Scientist: What surface does this minibinder cover?

Colleague: A mostly helical patch on a DUF6036 domain-containing protein from Desulfovibrio, mixing small and hydrophobic side chains with polar ones. All structures and binding effects here are computed, and remain untested by experiment.

Scientist: The target sequence is: MKIEALRHVIRASAGVTGYKKFLILGSQAILGHCLDKDYDFSFHESMELDIAPIPENEIISDLISGTIGELSPFHQTFGYYADGCDMGTAIFPLGWDQRVSHYIFEEDINVYFPSVEDLALSKYCAGRGKDTEFIKKLWDEDLLDVNTMQKLLSQLPAEKLGAKLGYVKNRVTCDIEAYMKRGKNLGQER

The starting binder is: GISSILKILINRFFSPEEAREIEELVRKMRLSAEGQQWLAAVMVEAVTFPEGYDKALSHFMQQIRQSMAARRSSAEEEEALERLVEILERLRRR

Predicted complex (target, then binder):
Amino acid sequence: MKIEALRHVIRASAGVTGYKKFLILGSQAILGHCLDKDYDFSFHESMELDIAPIPENEIISDLISGTIGELSPFHQTFGYYADGCDMGTAIFPLGWDQRVSHYIFEEDINVYFPSVEDLALSKYCAGRGKDTEFIKKLWDEDLLDVNTMQKLLSQLPAEKLGAKLGYVKNRVTCDIEAYMKRGKNLGQER
Amino acid sequence: GISSILKILINRFFSPEEAREIEELVRKMRLSAEGQQWLAAVMVEAVTFPEGYDKALSHFMQQIRQSMAARRSSAEEEEALERLVEILERLRRR
């Protein structure tokens, strides 16, 4: 999704709901690290912006989806759309809300984006095939800090993950090890 | 009737008097549920993204004119459409 599309969906969400405060979730949350930069994160062609009103309100989330969501006239007109959601749709490490980026759109719309590491860990927790491709891109672009990723493993919410906790931690650990070994191999002579 | 989403947007963007007029026009034109969704899209763009307004309006007009032609709309319905478009243009200019 282009930054222009992001801006349009944010303006439309605020206009439709009267809300001035939103959290961006899902893969397009990476745009929070690109807003003021000439940075091309081009591997992802998703046309969905996952957007949560702050404070959470299911009626407001449903209004966003019903008005500018998938298959809406908005989507048919512009080729992109919103998905109204809430924080319960994603699992983040504890303290994630203290690590968000904050941007102001149209002088009065406050939009928050998870840190890259929190976003990556939420994708590890979800564990879908498309999440694996997204995570790989983050490692390949050197966007994930190894020390931060290791630290945040201990903050994964065990009660939400249950039996998945061990699996998720193992996947993250394996990917960290592969990333560090790749760096050593790239630096190797012959 | 008028969909919950469209009613919410009408009440958000318009005064109570304007809202009553728009609801009457929607009923007079016998807008389908689909037509009401397109009207909602035009209202959103009028308020939030002027660059998108002409495109959204074009889609709405295409859908409505096709529907009105298929059911051989009356002159009263066409007059209501013209009035509705005038109201939408005023919303955009605010």

Report the expected effect of the binder substitutions Arg12Ser and Trp38Tyr.

Colleague: Binding is likely much weaker than at the start. Arg12, in helix 1, hydrogen-bonds to the backbone of target Val16 and lies against Thr17, while Trp38, in helix 3, covers target Pro73 and Gln76. With both shortened, no reliable bound arrangement emerges.

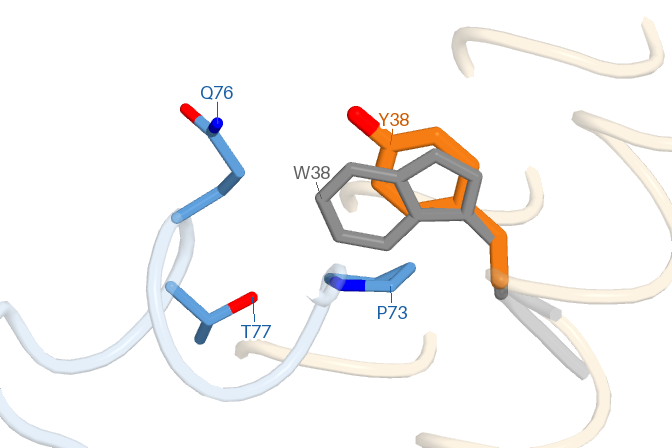
Trp38Tyr beside target Pro73, Gln76 and Thr77, with the old side chain gray, the new one orange and target residues blue. Dashes in these pictures mark polar contacts in a single prediction; the text counts only contacts that most of the models share.

Scientist: Would Phe13Asp with Phe49Tyr hurt binding?

Colleague: Yes, it's predicted to hurt badly. Tyr49, in a loop, still touches target His8 and Arg11, but Asp13 gives up phenylalanine's contact with target Gly15, and binder Leu9 leaves target Val16. A charge may suit that nonpolar spot poorly.

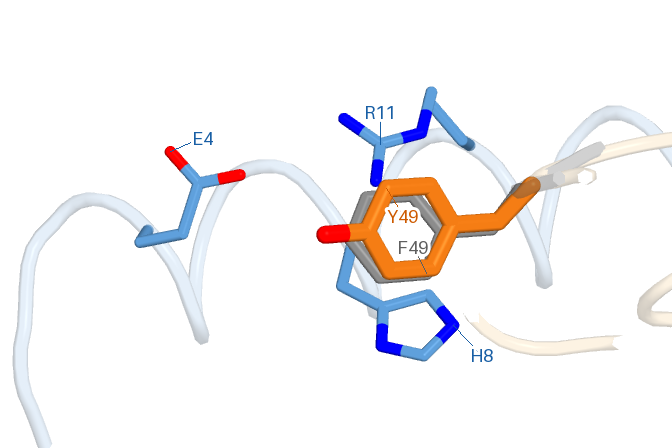
Phe49Tyr beside target Glu4, His8 and Arg11.

Scientist: Should I prioritize Ile5Ala with Pro50Asn?

Colleague: No, predicted binding falls sharply. Ala5 only grazes target Leu63 and Gly66, where isoleucine nestles. Asn50, in helix 4, gains a hydrogen bond to target His8, but binder Phe49 loses target Arg11, and binder Lys55 loses its bond to target Thr77. Removing the rigid proline may unsettle that region.

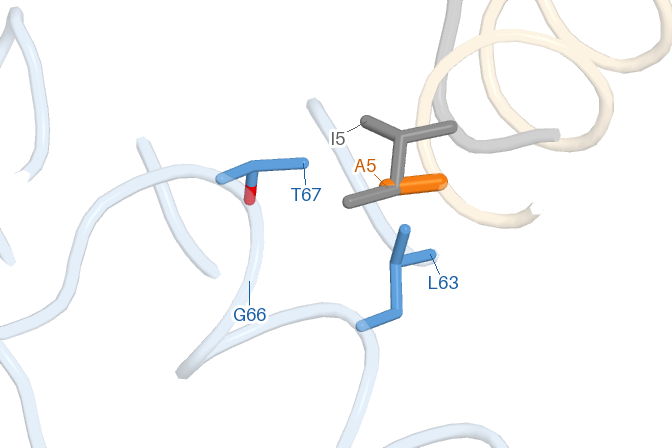
Ile5Ala beside target Leu63, Gly66 and Thr67.

Scientist: What is expected from Gln37Ala with Val44Leu?

Colleague: Likely improved binding, making this the running best. Both sit in helix 3. Ala37 retains the contact with target Pro73, and Leu44 adds target Gly15 to valine's Ala12 and Val16. The longer hydrophobic chain plausibly fills the space over these small residues, though either substitution could contribute.

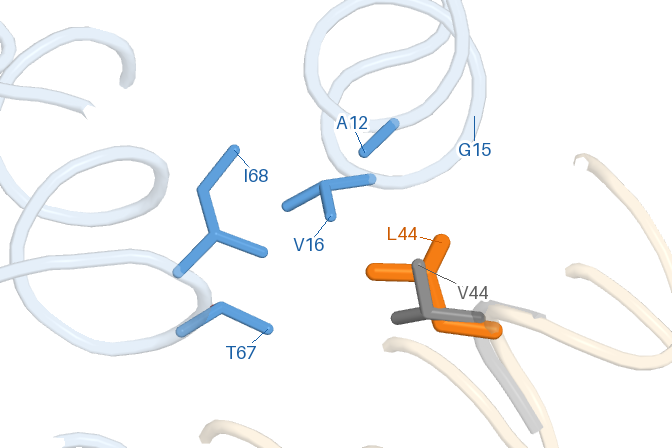
Val44Leu among target Ala12, Gly15, Val16, Thr67 and Ile68.

Scientist: Would adding Arg12Val and Glu45Ser weaken it?

Colleague: Yes, severely, by prediction, and the model cannot place the binder with confidence. Valine cannot make arginine's side-chain bond to the backbone of target Val16. Serine is much shorter than Glu45, which reaches from helix 3 to bond with target His8 and touch Phe78.

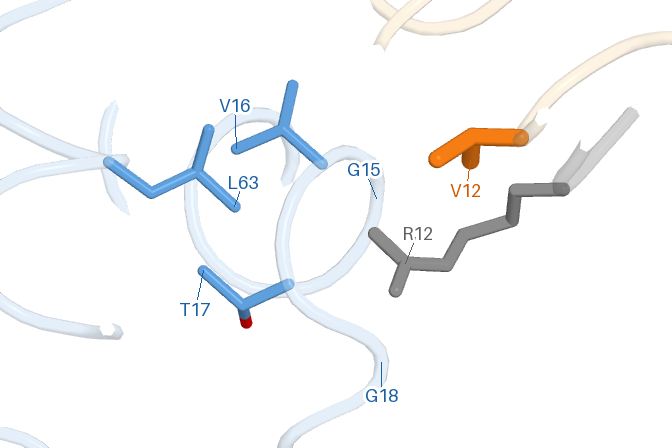
Arg12Val near target Gly15, Val16, Thr17 and Leu63.

Scientist: Is Glu45Ile with His59Asn worth making?

Colleague: No, expected binding drops far below the running best. Ile45 keeps target Phe78 but cannot hydrogen-bond to His8. In helix 4, Asn59 hardly reaches target Thr77, which histidine rests against. Either substitution could be responsible.

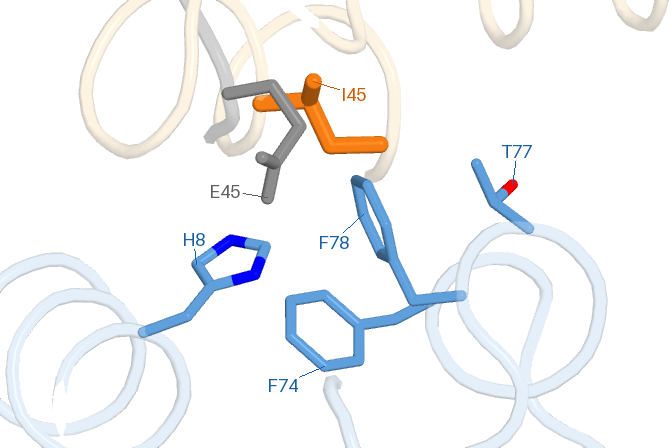
Glu45Ile beside target His8, Phe74, Thr77 and Phe78.

Scientist: Give me the outlook for Leu44Trp with Phe49Glu.

Colleague: Likely greatly impaired, with no dependable docked structure. Tryptophan may be too bulky for leucine's place against target Ala12, Gly15 and Val16, but the design also removes the ring lying on target His8 and Arg11.

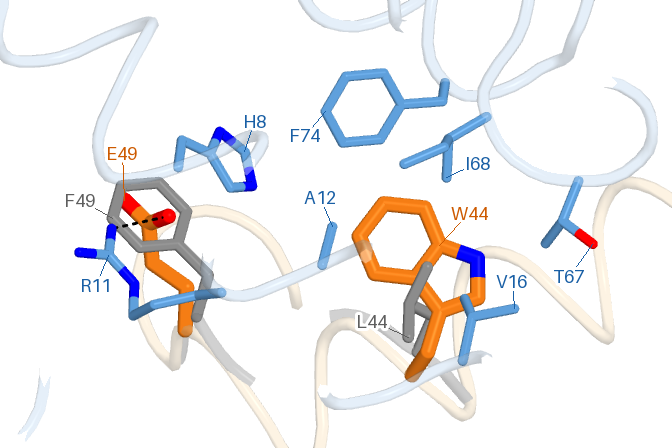
Leu44Trp and Phe49Glu near target His8, Arg11, Ala12 and Val16.

Scientist: Would Trp38Tyr with Arg90Lys hurt?

Colleague: Yes, it's predicted to. Tyr38 holds target Pro73 but loses Gln76. Position 90, in helix 5, has no lasting target contact with either side chain, so the smaller ring is the likelier cause.

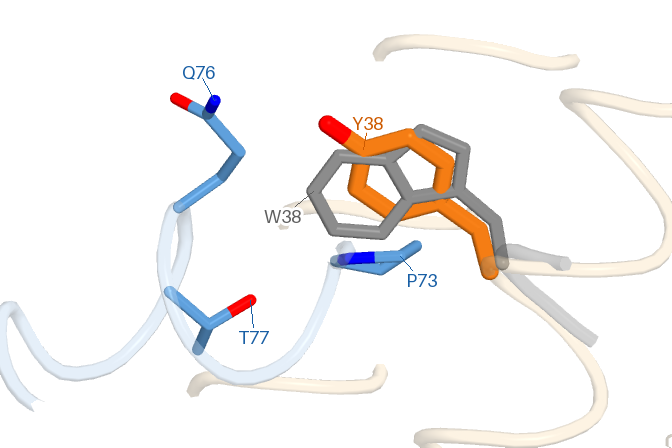
Trp38Tyr beside target Pro73, Gln76 and Thr77.

Scientist: Should I favor Glu45Ala with Phe49Tyr?

Colleague: There's no particular reason; predicted binding is about unchanged, so the running best stays. Ala45 loses the bond to target His8 and most contact with Phe78, while Tyr49 trades target Arg11 for Phe78. Binder Arg12 gains a bond to the backbone of target Gly15. These gains may offset the losses.

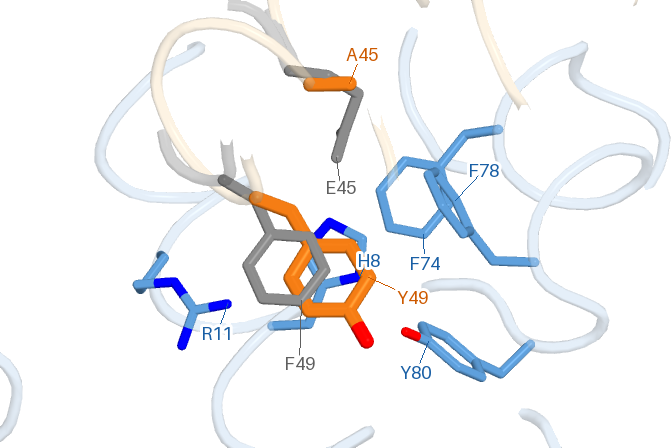
Phe49Tyr and Glu45Ala near target His8, Arg11 and Phe78.

Scientist: How should Ala41Met with His59Ser compare?

Colleague: Binding is likely improved, and this becomes the running best. In helix 3, Ala41 just brushes target Pro73, whereas flexible, nonpolar methionine spreads over Pro73, Phe74 and Thr77. Ser59 adds a hydrogen bond to target Thr77, and binder Glu51 forms a salt bridge with target Arg11. The credit can't be divided.

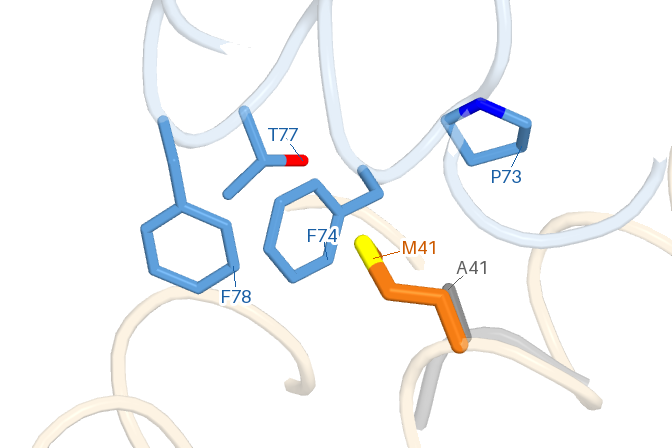
Ala41Met beside target Pro73, Phe74, Thr77 and Phe78.

Scientist: Would Trp38His with Lys55Asn cost anything?

Colleague: Yes, a great deal of predicted binding, and no credible complex emerges. Histidine offers less surface than tryptophan for target Pro73 and Gln76. Asparagine is probably too short to replace Lys55, which extends from helix 4 to the backbone of target Thr77 and lies against Phe78.

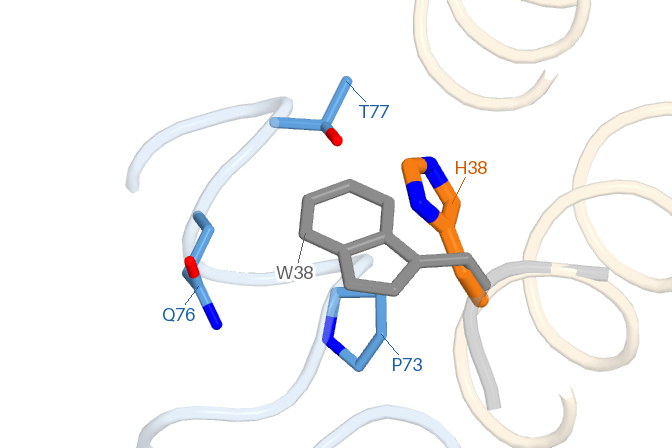
Trp38His, overlaid on the earlier design's pose, near target Pro73, Gln76 and Thr77.

Scientist: Does Phe49Asp with Gly52His deserve priority?

Colleague: Yes, predicted binding rises, giving a new running best. Asp49 still touches target His8 and pairs its negative charge with Arg11. In helix 4, His52 lies against target His8 and Phe78, where glycine offers almost nothing. Together they seem to outweigh the loss of binder Glu51's and Thr48's bonds to target Arg11.

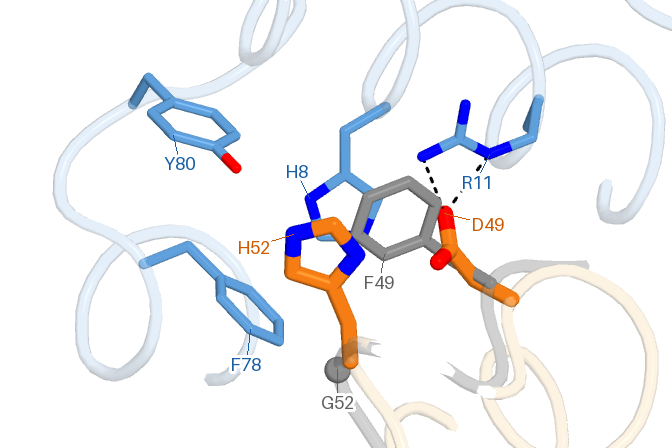
Phe49Asp and Gly52His near target His8, Arg11, Phe78 and Tyr80.

Scientist: What's the forecast for Glu45Ile with Lys55Val?

Colleague: Likely impaired binding. Ile45 touches target Phe74 and Phe78 but drops the bond to His8, which binder Asp49 picks up. Val55 loses lysine's backbone bond and scarcely meets target Thr77, and binder Ser59 lets go of it too. That loosened hold may explain the decline.

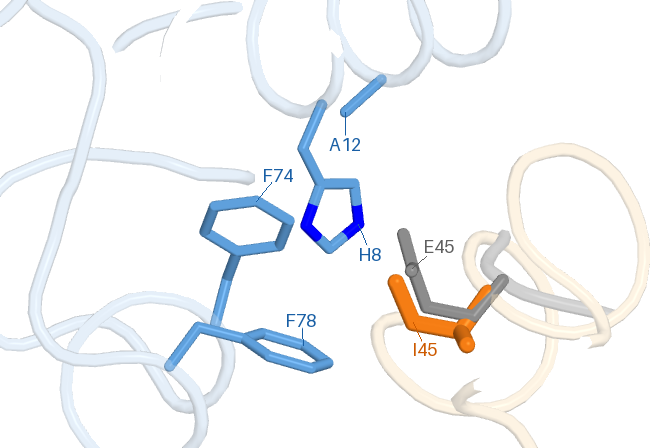
Glu45Ile beside target His8, Ala12, Phe74 and Phe78.

Scientist: Would Phe13Leu with Trp38Ser hurt?

Colleague: Yes, the predicted loss is large. Leu13 gives up an already faint contact with target Gly15, and Ser38 keeps target Pro73 but loses Gln76. Removing the broad tryptophan ring probably matters more.

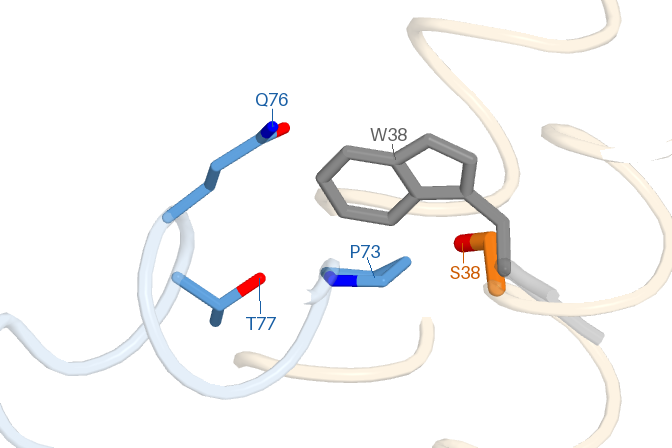
Trp38Ser beside target Pro73, Gln76 and Thr77.

Scientist: Should I put Ile5Ala with Arg72Gly ahead of the running best?

Colleague: No need; binding is expected to stay similar. Ala5 surrenders isoleucine's close fit against target Gly66 and Thr67, but binder Ile8 now meets target Leu63, perhaps compensating. Position 72, in a loop, holds no target contact before or after.

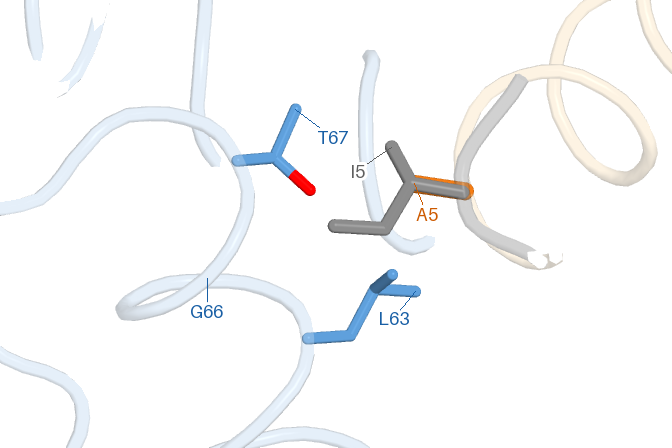
Ile5Ala beside target Leu63, Gly66 and Thr67.

Scientist: And the expected result of Ile5Ala with Lys28Arg?

Colleague: Likely comparable to the running best. Ala5 again only skims the target as Ile8 meets target Leu63, and position 28, in helix 2, stays off the interface. This points toward Pro50Asn in the earlier drop, although that design had a different background.

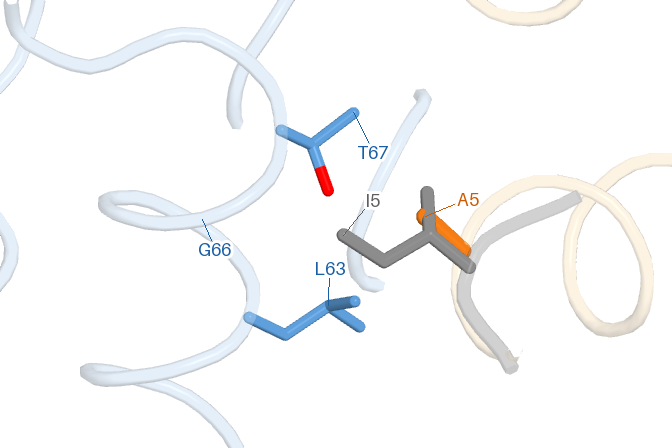
Ile5Ala near target Leu63, Gly66 and Thr67.

Scientist: Would Phe13Tyr with Glu45His do harm?

Colleague: No, likely no real effect. Tyrosine's hydroxyl adds a bond to the backbone of target Gly15. His45 preserves the bond to target His8 and touches Phe74 and Phe78, while binder Asp49 loses contact with His8. The exchanges appear to balance.

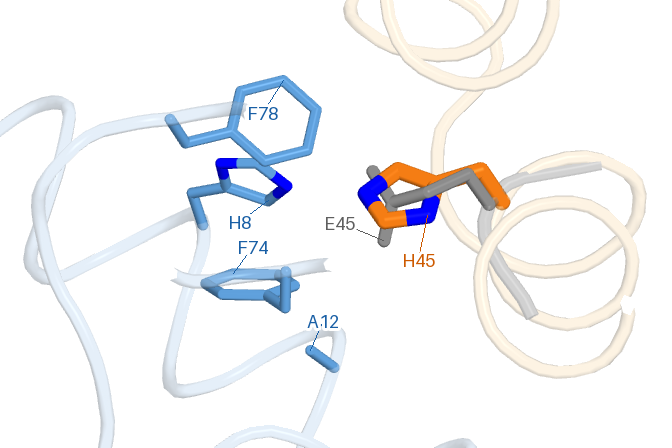
Glu45His beside target His8, Ala12, Phe74 and Phe78.

Scientist: Is Ile5Ala with Phe13Tyr one to prioritize?

Colleague: Not especially; predicted binding holds level. Ala5 keeps target Thr67 but loses Gly66. Tyr13 again bonds to target Gly15, and binder Ile8 and Leu9 meet target Leu63 and Val16, without a net gain.

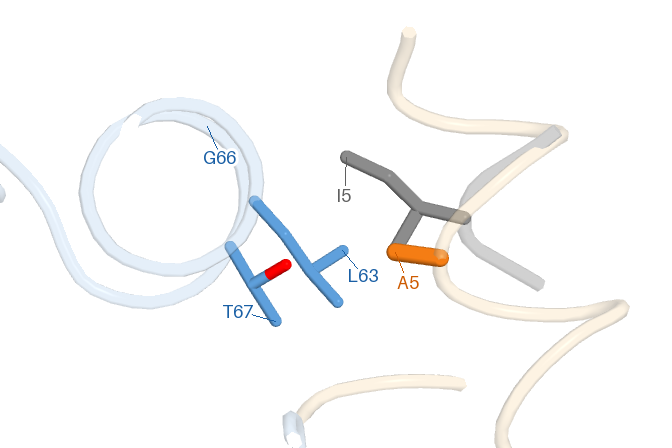
Ile5Ala alongside target Leu63, Gly66 and Thr67.

Scientist: Which design is best overall?

Colleague: The one carrying Gln37Ala, Ala41Met, Val44Leu, Phe49Asp, Gly52His and His59Ser. It is predicted to bind far better than the start, with a confidently modeled interface.

Its sequence is: GISSILKILINRFFSPEEAREIEELVRKMRLSAEGQAWLAMVMLEAVTDPEHYDKALSSFMQQIRQSMAARRSSAEEEEALERLVEILERLRRR

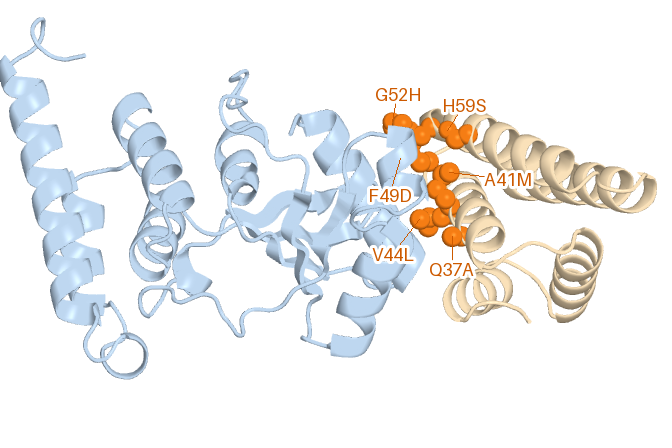
The final complex, with the target pale blue, the binder pale orange and side chains that differ from the start as orange spheres.

Scientist: So what does this target want from a binder?

Colleague: The predictions favor nonpolar bulk along helix 3: Trp38 over target Pro73 and Gln76, Met41 over Pro73 and Phe74, and Leu44 against Ala12, Gly15 and Val16. They also favor well-placed polar groups: Arg12 reaching the backbone of target Gly15 and Val16, Asp49 pairing with Arg11, and Lys55 and Ser59 bonding to Thr77. His52 and Glu45 span target His8 and Phe78. Alanine at 5, tyrosine at 13 and histidine at 45 appear tolerated.

They argue against shrinking Arg12, Trp38 or Lys55, and against aspartate at 13, tryptophan at 44, isoleucine at 45 or asparagine at 50. Every substitution comes paired with another, so these individual preferences remain inferences.